Nanobody variants against a putative Se/S carrier protein-like domain

The target was a putative Se/S carrier protein-like domain-containing protein from Alkaliphilus, possibly just one domain of it.

Target sequence: MENSKIYVIVFDSTHSAIAAEKCLKDKKIPNEIIPTPREITASCGLSIRFNIDSLKIIKEALQNGNISINGIYELKKQGNEKLVDKLI

Starting nanobody (VHH), numbered sequentially rather than by an antibody scheme: QVQLVESGGGLVQAGGSLKVSCAASGRTEGDDNDAWFRQAPGKEREFVSGIFYDGHTEYADSVKGRFTISRDNTKNTVSLQMDSLKPEDTAVYYCAAFISDDDGDDWFHDKMYWGQGTQVTVSS

A model of the two together, with the target as the first chain:
Amino acid sequence: MENSKIYVIVFDSTHSAIAAEKCLKDKKIPNEIIPTPREITASCGLSIRFNIDSLKIIKEALQNGNISINGIYELKKQGNEKLVDKLI
Amino acid sequence: QVQLVESGGGLVQAGGSLKVSCAASGRTEGDDNDAWFRQAPGKEREFVSGIFYDGHTEYADSVKGRFTISRDNTKNTVSLQMDSLKPEDTAVYYCAAFISDDDGDDWFHDKMYWGQGTQVTVSS
Repeated sequence: MENSKIYVIVFDSTHSAIAAEKCLKDKKIPNEIIPTPREITASCGLSIRFNIDSLKIIKEALQNGNISINGIYELKKQGNEKLVDKLI
Repeated sequence: QVQLVESGGGLVQAGGSLKVSCAASGRTEGDDNDAWFRQAPGKEREFVSGIFYDGHTEYADSVKGRFTISRDNTKNTVSLQMDSLKPEDTAVYYCAAFISDDDGDDWFHDKMYWGQGTQVTVSS
């Protein structure tokens, strides 16, 4: 796969991460709990990987659920370089 | 394939202690992220504790100060020491592992594996 990318929701508390996972699963929005990428500084070791096509509905779901996040990040690997871009 | 097997569950009186352990089999890298979750009847699964690649630990507020997570990388085990147990701690306890590929550079191979669970019952 050329220009591999992943998209993750990062949290500042474990409670928020678990609440977000439940919220998205209840709405049948595909998501996967992963460890927070080492390149991202956050106080919570749990993050959620998701498909970028779902970004808009994820933002709406989290806002409606009053779920606090650190941010939403794009991570891509270009050769041996890891690039991190905060989208929100 | 990676398999996680919990052990050490059982029946214990309130105020007592119990240690649950999770043994990983298969190919496991060091510097893994490991966690314990639990699910009581009629409730949603909840996070209990985690120990991460850099050694830091996290605990749910409901167990902080009573539970201690530890990991032995030479035996590929993660354990949860549970002290001052309460009836509210009654649940099936699941271990989970977040297995990364070599050196952690390939985020696309990170996977979360779950054990079958071990029952912990705390009686009054």

All structures and binding effects here were computed, not measured, and may be mistaken.

The first variant was Tyr53→Met + Phe98→Ile. In the starting nanobody, which served as the template, Tyr53 in CDR2 lay against target Arg38, and Phe98 in CDR3 against target Ile34 and Pro35. Predicted affinity fell, and the template was kept. The variant could not be placed reliably on the target, so its contacts were unknown. Losing two broad aromatic faces may have removed too much packing surface.

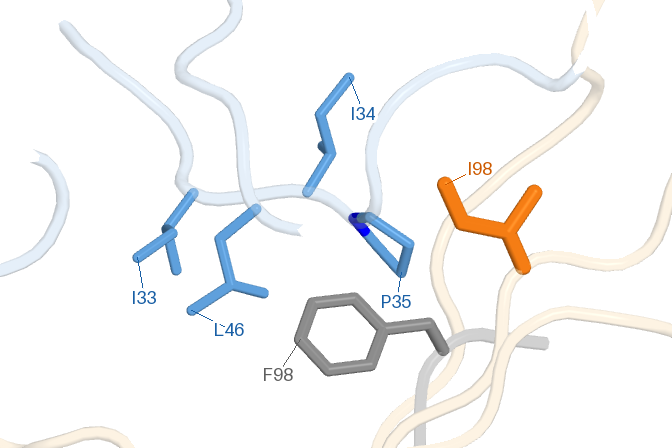
Phe98→Ile with target Ile33, Ile34, Pro35 and Leu46, showing the old side chain in gray, the new one in orange and the target in blue. Here and below, any dashes link polar atoms that lie close in one sampled model; some don't hold up in repeat predictions, and the text doesn't count them.

Asp106→Ser + Trp107→Pro changed two neighbors in CDR3. Asp106 only grazed target Lys77, while Trp107 lay against target Ile6, Glu39, Leu75, Lys76 and Lys82 and made a backbone hydrogen bond to target Arg49. Predicted binding was stronger, and this became the template. Ser106 made no lasting contact, and Pro107 rested on target Ser4 and Lys77. The binder's Phe108 left target Ser4 and Lys5 and now covered the patch Trp107 had occupied. Proline restricts the backbone and may have favored this arrangement, although the two substitutions were not separated.

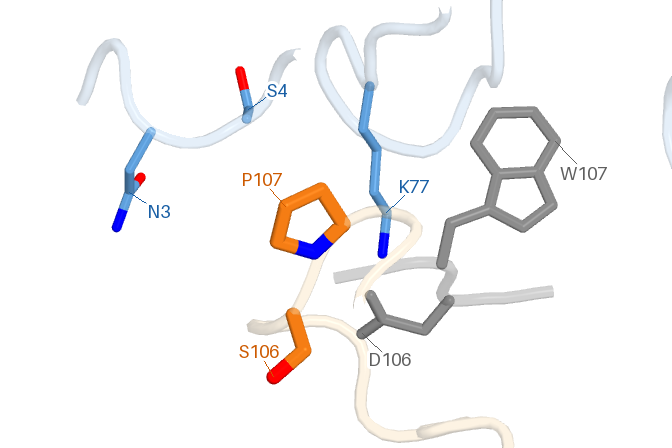
Asp106→Ser + Trp107→Pro near target Asn3, Ser4 and Lys77, with the old binder overlaid on the new pose.

Phe108→Trp + Asp110→Val also lay in CDR3. Phe108 touched target Ile6, Glu39, Leu75, Lys76 and Lys82, and Asp110 brushed target Pro35. Predicted affinity rose, and both substitutions entered the template. In a shifted pose, Trp108 packed against target Ser4, Ile6, Leu75, Lys76, Lys77 and Lys82 and hydrogen-bonded to the Ser4 backbone. Val110 sat on target Ile34 and Pro35, and the backbones of binder residues 107, 108 and 110 all bonded to target Arg49. Either change could have helped: tryptophan offers a larger ring with a hydrogen-bond donor, and valine suits a nonpolar surface better than a carboxylate does.

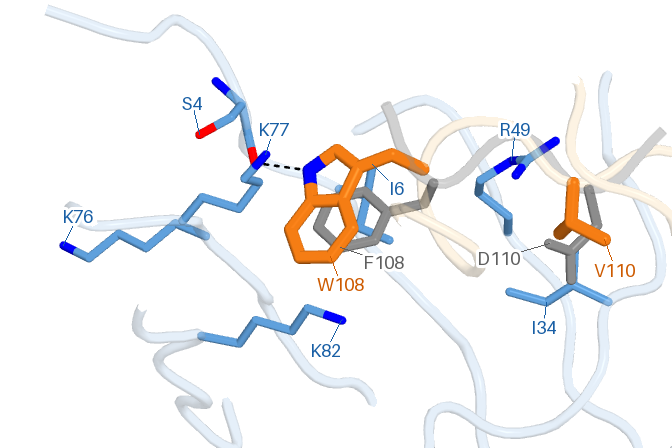
Phe108→Trp + Asp110→Val with target Ser4, Ile6, Ile34, Arg49, Lys76, Lys77 and Lys82, the old binder overlaid on the new pose.

In Asn33→Tyr + Met112→Arg, the outgoing CDR1 asparagine had rested on target Pro35, and the CDR3 methionine on target Ile33. The pair was predicted to impair binding and was dropped. Tyr33 reached target Pro35, Gly45 and Leu46, while Arg112 formed a salt bridge with target Glu21 but came close to the like charge of target Lys25. The pose moved, and the binder's framework Phe47 lost target Ile18 and Leu46. The new contacts apparently did not repay the displaced ones.

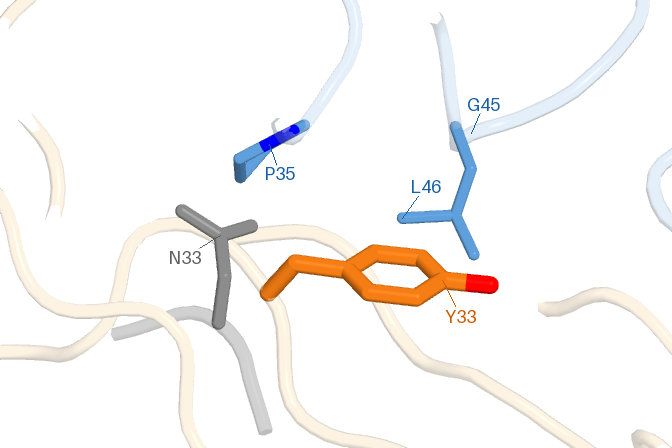
Asn33→Tyr with target Pro35, Gly45 and Leu46.

Asn33→Tyr was then tested alone, again replacing a small side chain that touched target Pro35. Predicted affinity was much lower than the template's. Tyr33 contacted target Pro35 and Leu46, but the binder's Phe52 lost Leu46, and the salt bridge to target Arg38 passed from binder Asp31 to Asp32. The larger ring probably disturbed its neighbors more than it added useful packing.

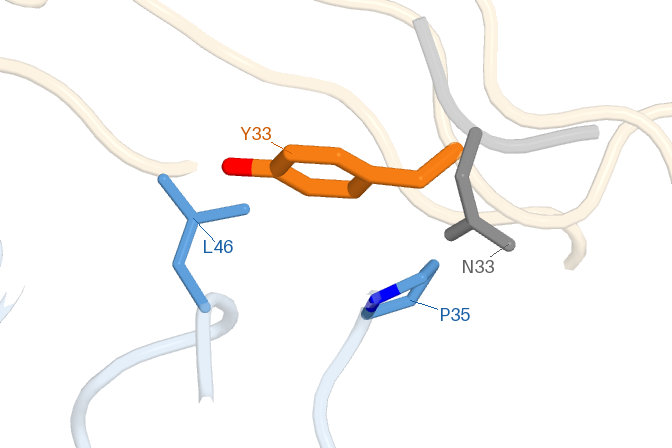
Asn33→Tyr with target Pro35 and Leu46.

Thr28→Ile + Asn33→Tyr combined two CDR1 substitutions. Thr28 had no stable contact with the target, and Asn33 touched target Pro35. The variant scored far below the template in predicted binding. Ile28 also stayed out of contact, and Tyr33 lay on target Leu46 instead of Pro35. The binder's Phe52 and Asp31 again lost their partners, Leu46 and Arg38, and Val110 lost its backbone bond to target Arg49. The tyrosine was the likelier cause, given its effect alone.

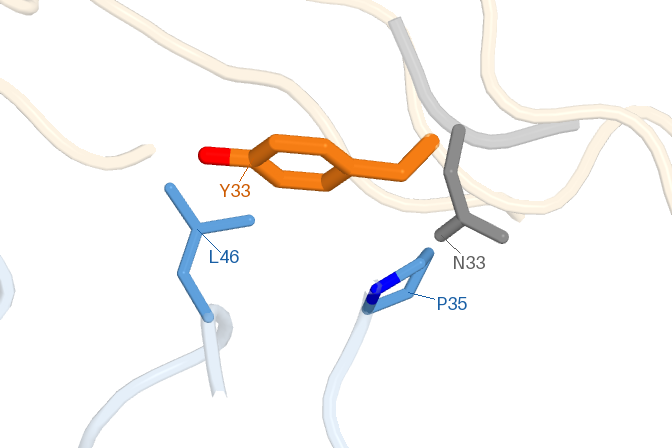
Asn33→Tyr, from the variant with Thr28→Ile, beside target Pro35 and Leu46.

Tyr53→Met + Phe98→Met replaced the ring on target Arg38 and the ring that by now spanned target Ile33, Ile34, Pro35 and Leu46. Predicted affinity fell sharply, and no dependable pose emerged. Methionine is hydrophobic but flexible, so it may have been a poor stand-in for a flat, rigid ring at one or both sites.

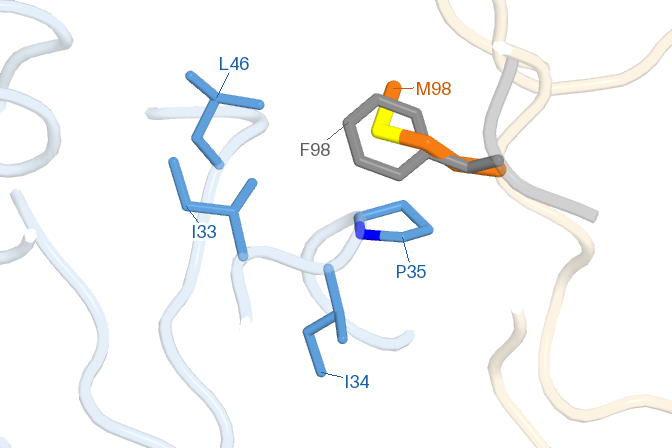
Phe98→Met with target Ile33, Ile34, Pro35 and Leu46.

Phe98→Leu + Gly104→Asn altered the same phenylalanine, on target Ile33 to Pro35 and Leu46, and a CDR3 glycine with no regular partner. Predicted binding was far weaker. Leu98 held only target Pro35, and the binder's Pro107 lost target Ile6 and Pro37. Asn104 gained a hydrogen bond to target Lys77, and binder Asp102 a salt bridge to target Lys82. These polar contacts seemed not to make up for the lost packing, though removing glycine's flexibility could also have mattered.

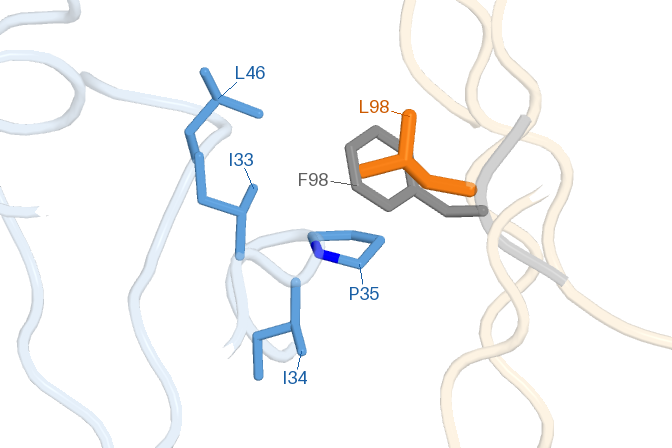
Phe98→Leu with target Ile33, Ile34, Pro35 and Leu46.

Asn33→Tyr + Tyr53→Glu changed the residues lying on target Pro35 and Arg38, respectively. It was predicted to impair binding severely. Tyr33 kept Pro35, but Glu53 found no steady partner, despite a charge complementary to arginine. The pose shifted, with binder Phe52 and Asp54 taking up Arg38 as Asp31 released it. Since Asn33→Tyr was costly by itself, the glutamate's share was unclear.

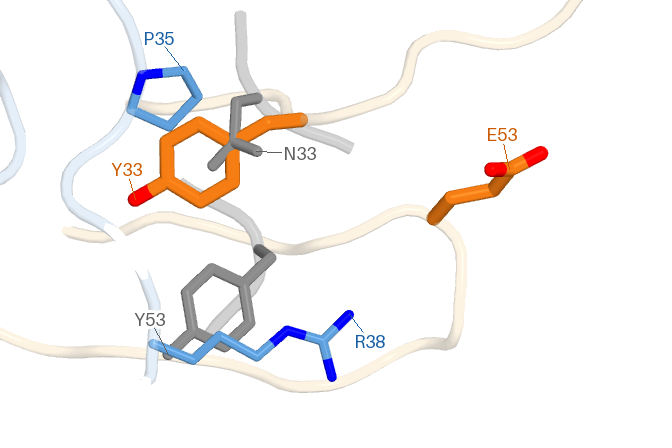
Asn33→Tyr + Tyr53→Glu with target Pro35 and Arg38.

Asp31→Ser + Phe98→Gln removed a CDR1 salt bridge to target Arg38 and the ring over target Ile33 to Pro35 and Leu46. Predicted affinity was far lower. Ser31 made no lasting contact, and Gln98 only skimmed target Pro35. In the altered pose, binder Asp32 took over the salt bridge, but Pro107 and Trp108 lost hydrogen bonds to target Arg49 and Ser4, respectively. A polar amide was probably a poor match for the nonpolar surface under position 98.

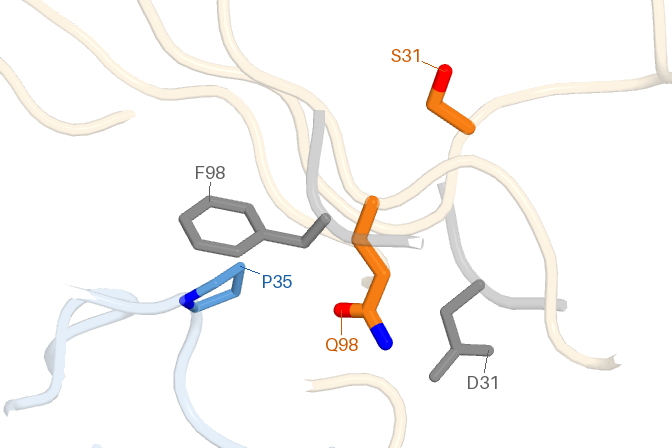
Asp31→Ser + Phe98→Gln near target Pro35, with the old binder overlaid on the new pose.

Trp108→Tyr + His109→Trp moved the tryptophan one place along CDR3. Trp108 had covered target Ser4, Ile6, Leu75 to Lys77 and Lys82, whereas His109 hardly reached target Arg49. Predicted binding was weaker. The pose shifted so that Trp109 took over most of that patch, leaving Tyr108 only glancing contacts with target Asn3 and Arg49. Binder Phe47, Phe98 and Pro107 lost target Thr14, Ile33 and Ile6, respectively. The patch appeared to attract a large ring, but filling it from position 109 probably pulled the rest out of alignment.

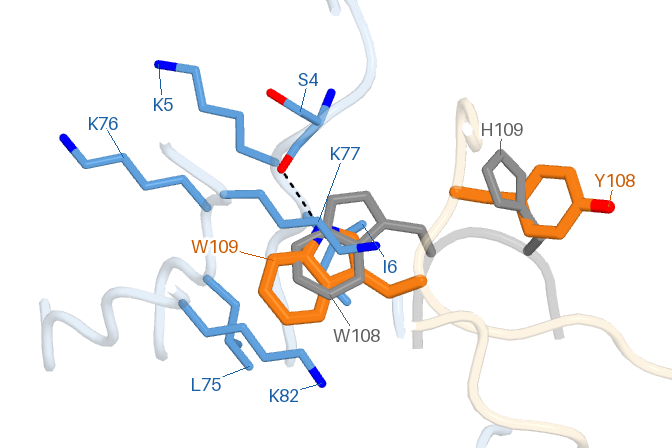
Trp108→Tyr + His109→Trp with target Ser4, Lys5, Ile6, Leu75, Lys76, Lys77 and Lys82.

Asp105→Val + Val110→Glu changed a CDR3 aspartate with no stable contact and the valine that sat on target Ile34 and Pro35 and bonded through its backbone to target Arg49. Predicted affinity dropped steeply. Val105 just reached target Glu2, and Glu110 retained only faint contact with Pro35 and Arg49. The binder's Phe98 and Pro107 also lost packing. A carboxylate likely suited this nonpolar spot poorly, consistent with the earlier Asp110, although Val105 could have contributed.

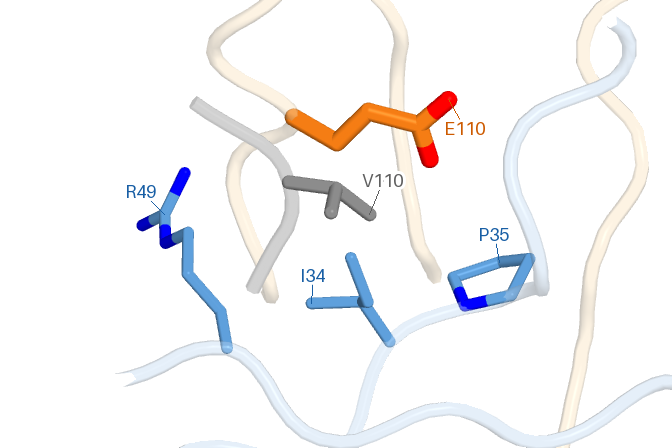
Val110→Glu with target Ile34, Pro35 and Arg49.

Met112→Arg, on its own, replaced the side chain resting on target Ile33. It scored below the template in predicted binding. Arg112 formed a salt bridge with target Glu32, but the binder's Phe98 also let go of Ile33, and Pro107 traded target Ile6 and Pro37 for Lys77. Arginine had found an acidic partner in both variants that carried it, which suggested that a surface salt bridge was worth less here than the nonpolar packing.

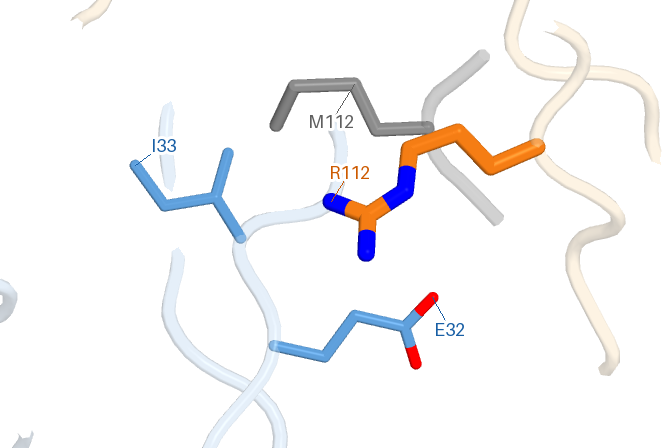
Met112→Arg with target Glu32 and Ile33.

Tyr53→Gly + Glu58→Asp shortened two CDR2 side chains. Tyr53 lay on target Arg38, while Glu58 touched target Cys44 and hydrogen-bonded to target Thr14 and the Gly45 backbone. Predicted binding was much weaker. Gly53 made no steady contact, and Asp58 kept only the Thr14 bond. Losing the ring on Arg38 and loosening the loop with glycine was a plausible cause, but this variant alone could not separate the two changes.

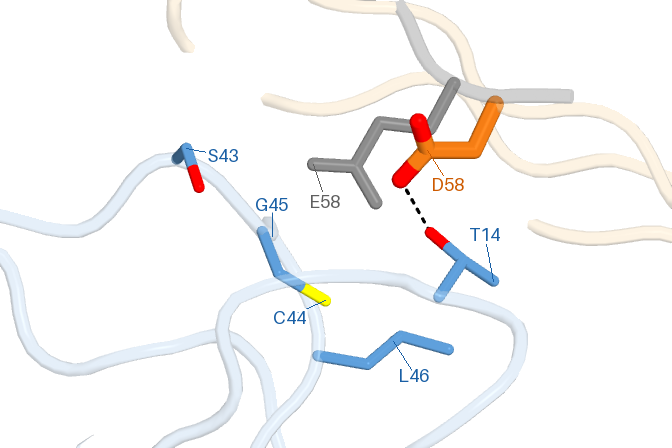
Glu58→Asp, from the variant with Tyr53→Gly, beside target Thr14, Ser43, Cys44, Gly45 and Leu46.

Phe52→Met + Phe98→Ser replaced a CDR2 ring on target Gly45 and Leu46 and the CDR3 ring on target Ile33 to Pro35 and Leu46. Predicted affinity fell a long way. Met52 touched target Cys44 and Gly45, and Ser98 scarcely met Pro35, so neither covered Leu46. The pose changed, and binder Pro107 lost target Ile6, Pro37 and Arg49. Serine was probably too small and polar to fill the space, and the methionine's own effect remained unknown.

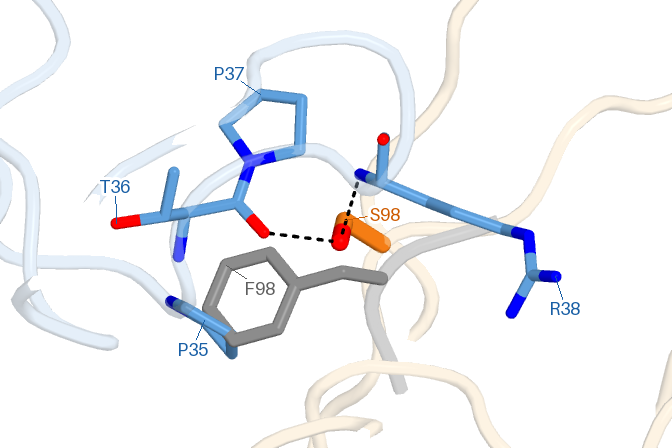
Phe98→Ser near target Pro35, Thr36, Pro37 and Arg38, with the old binder overlaid on the new pose.

Asn33→Tyr + Glu58→Asp changed the asparagine on target Pro35 and the glutamate that contacted target Thr14, Cys44 and Gly45. The combination was predicted to impair binding and was not kept. Asp58 held only the Gly45 backbone bond. Tyr33 lay on target Pro35 and Leu46, and binder Asp31 and Phe52 lost Arg38 and Leu46 as they had with the tyrosine alone, pointing to the same crowding.

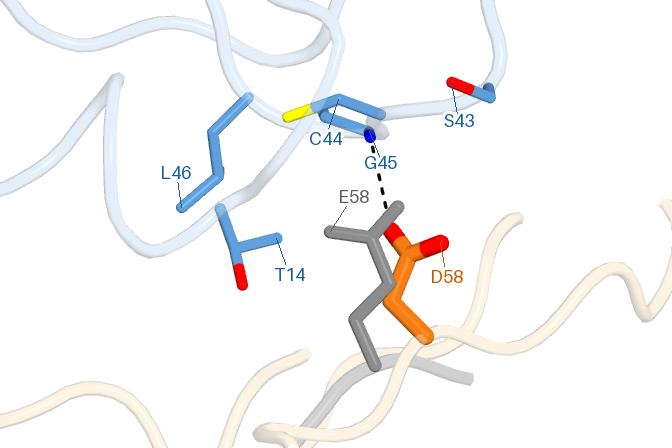
Glu58→Asp, from the variant with Asn33→Tyr, beside target Thr14, Ser43, Cys44, Gly45 and Leu46.

Phe98→Arg was a single substitution of the ring covering target Ile33, Ile34, Pro35 and Leu46. Predicted affinity was far below the template's. Arg98 kept only Pro35 and placed its positive charge near target Arg38. The pose shifted, and binder Pro107 lost target Pro37 and Arg49. Repulsion may have added to the cost, but the loss shared by every replacement here that could be placed was broad coverage of the nonpolar surface.

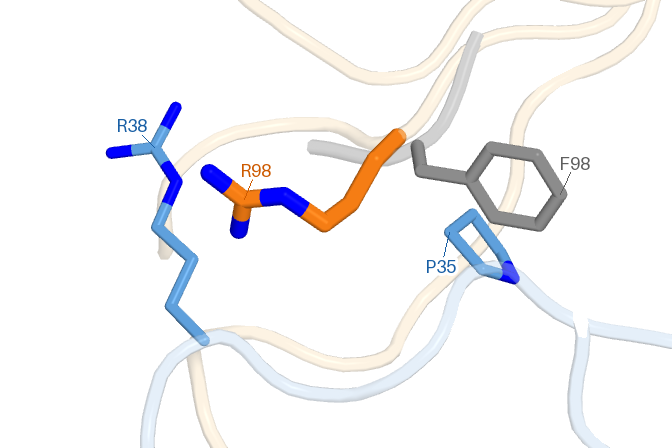
Phe98→Arg near target Pro35 and Arg38, with the old binder overlaid on the new pose.

Glu58→Asp alone shortened the side chain that touched target Cys44 and bonded to target Thr14 and the Gly45 backbone. It was predicted to improve binding and became the template. Asp58 kept only the Gly45 bond, while binder His56 gained a hydrogen bond to the backbone of target Ser43. The shorter acid may have let CDR2 settle better against this target loop, though the contacts did not fully explain the gain. The result suggested that Tyr53→Gly and Asn33→Tyr had caused the losses when paired with it.

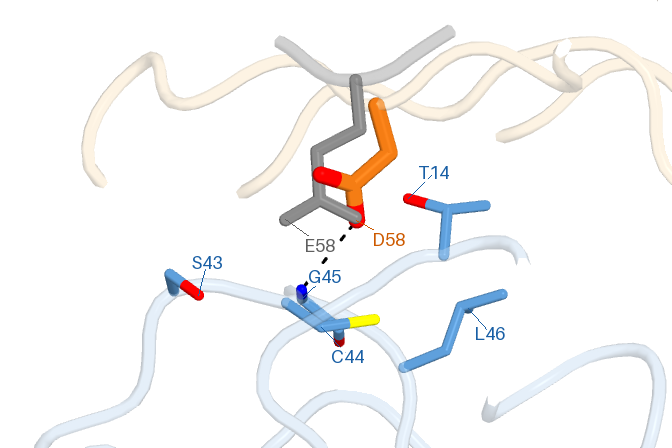
Glu58→Asp with target Thr14, Ser43, Cys44, Gly45 and Leu46.

The best design carried Glu58→Asp + Asp106→Ser + Trp107→Pro + Phe108→Trp + Asp110→Val. Its interface was modelled with confidence, and its predicted affinity was far higher than the starting nanobody's.

Final sequence: QVQLVESGGGLVQAGGSLKVSCAASGRTEGDDNDAWFRQAPGKEREFVSGIFYDGHTDYADSVKGRFTISRDNTKNTVSLQMDSLKPEDTAVYYCAAFISDDDGDSPWHVKMYWGQGTQVTVSS

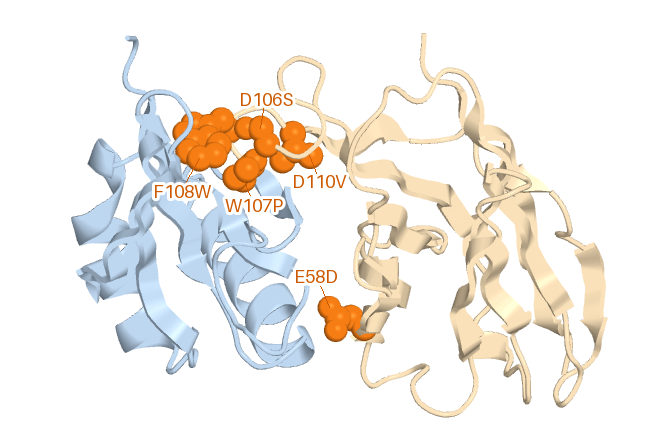
The final complex, with the target in pale blue, the binder in pale orange and side chains that differ from the start as orange spheres.

Overall, the predictions favored a CDR3 that covered two target surfaces. One, around target Ile6, Leu75 to Lys77 and Lys82, took a large aromatic ring, best supplied by Trp108 following Pro107. The other, target Ile33 to Pro35, took the nonpolar Phe98, Val110 and Met112. Backbone hydrogen bonds from binder positions 107, 108 and 110 tied the loop to target Arg49. Elsewhere, the favored design kept aromatic Phe47 and Phe52 on target Leu46, Tyr53 and the acidic Asp31 at target Arg38, the compact Asn33 on target Pro35, and the short acid Asp58 at the target Gly45 backbone.

The predictions argued against tyrosine at binder position 33 and arginine at 98 or 112, each tested alone. Paired substitutions also cautioned against other replacements of Phe98 or Tyr53, an acid at 110, and moving the tryptophan to 109. New salt bridges generally did not compensate for lost nonpolar packing.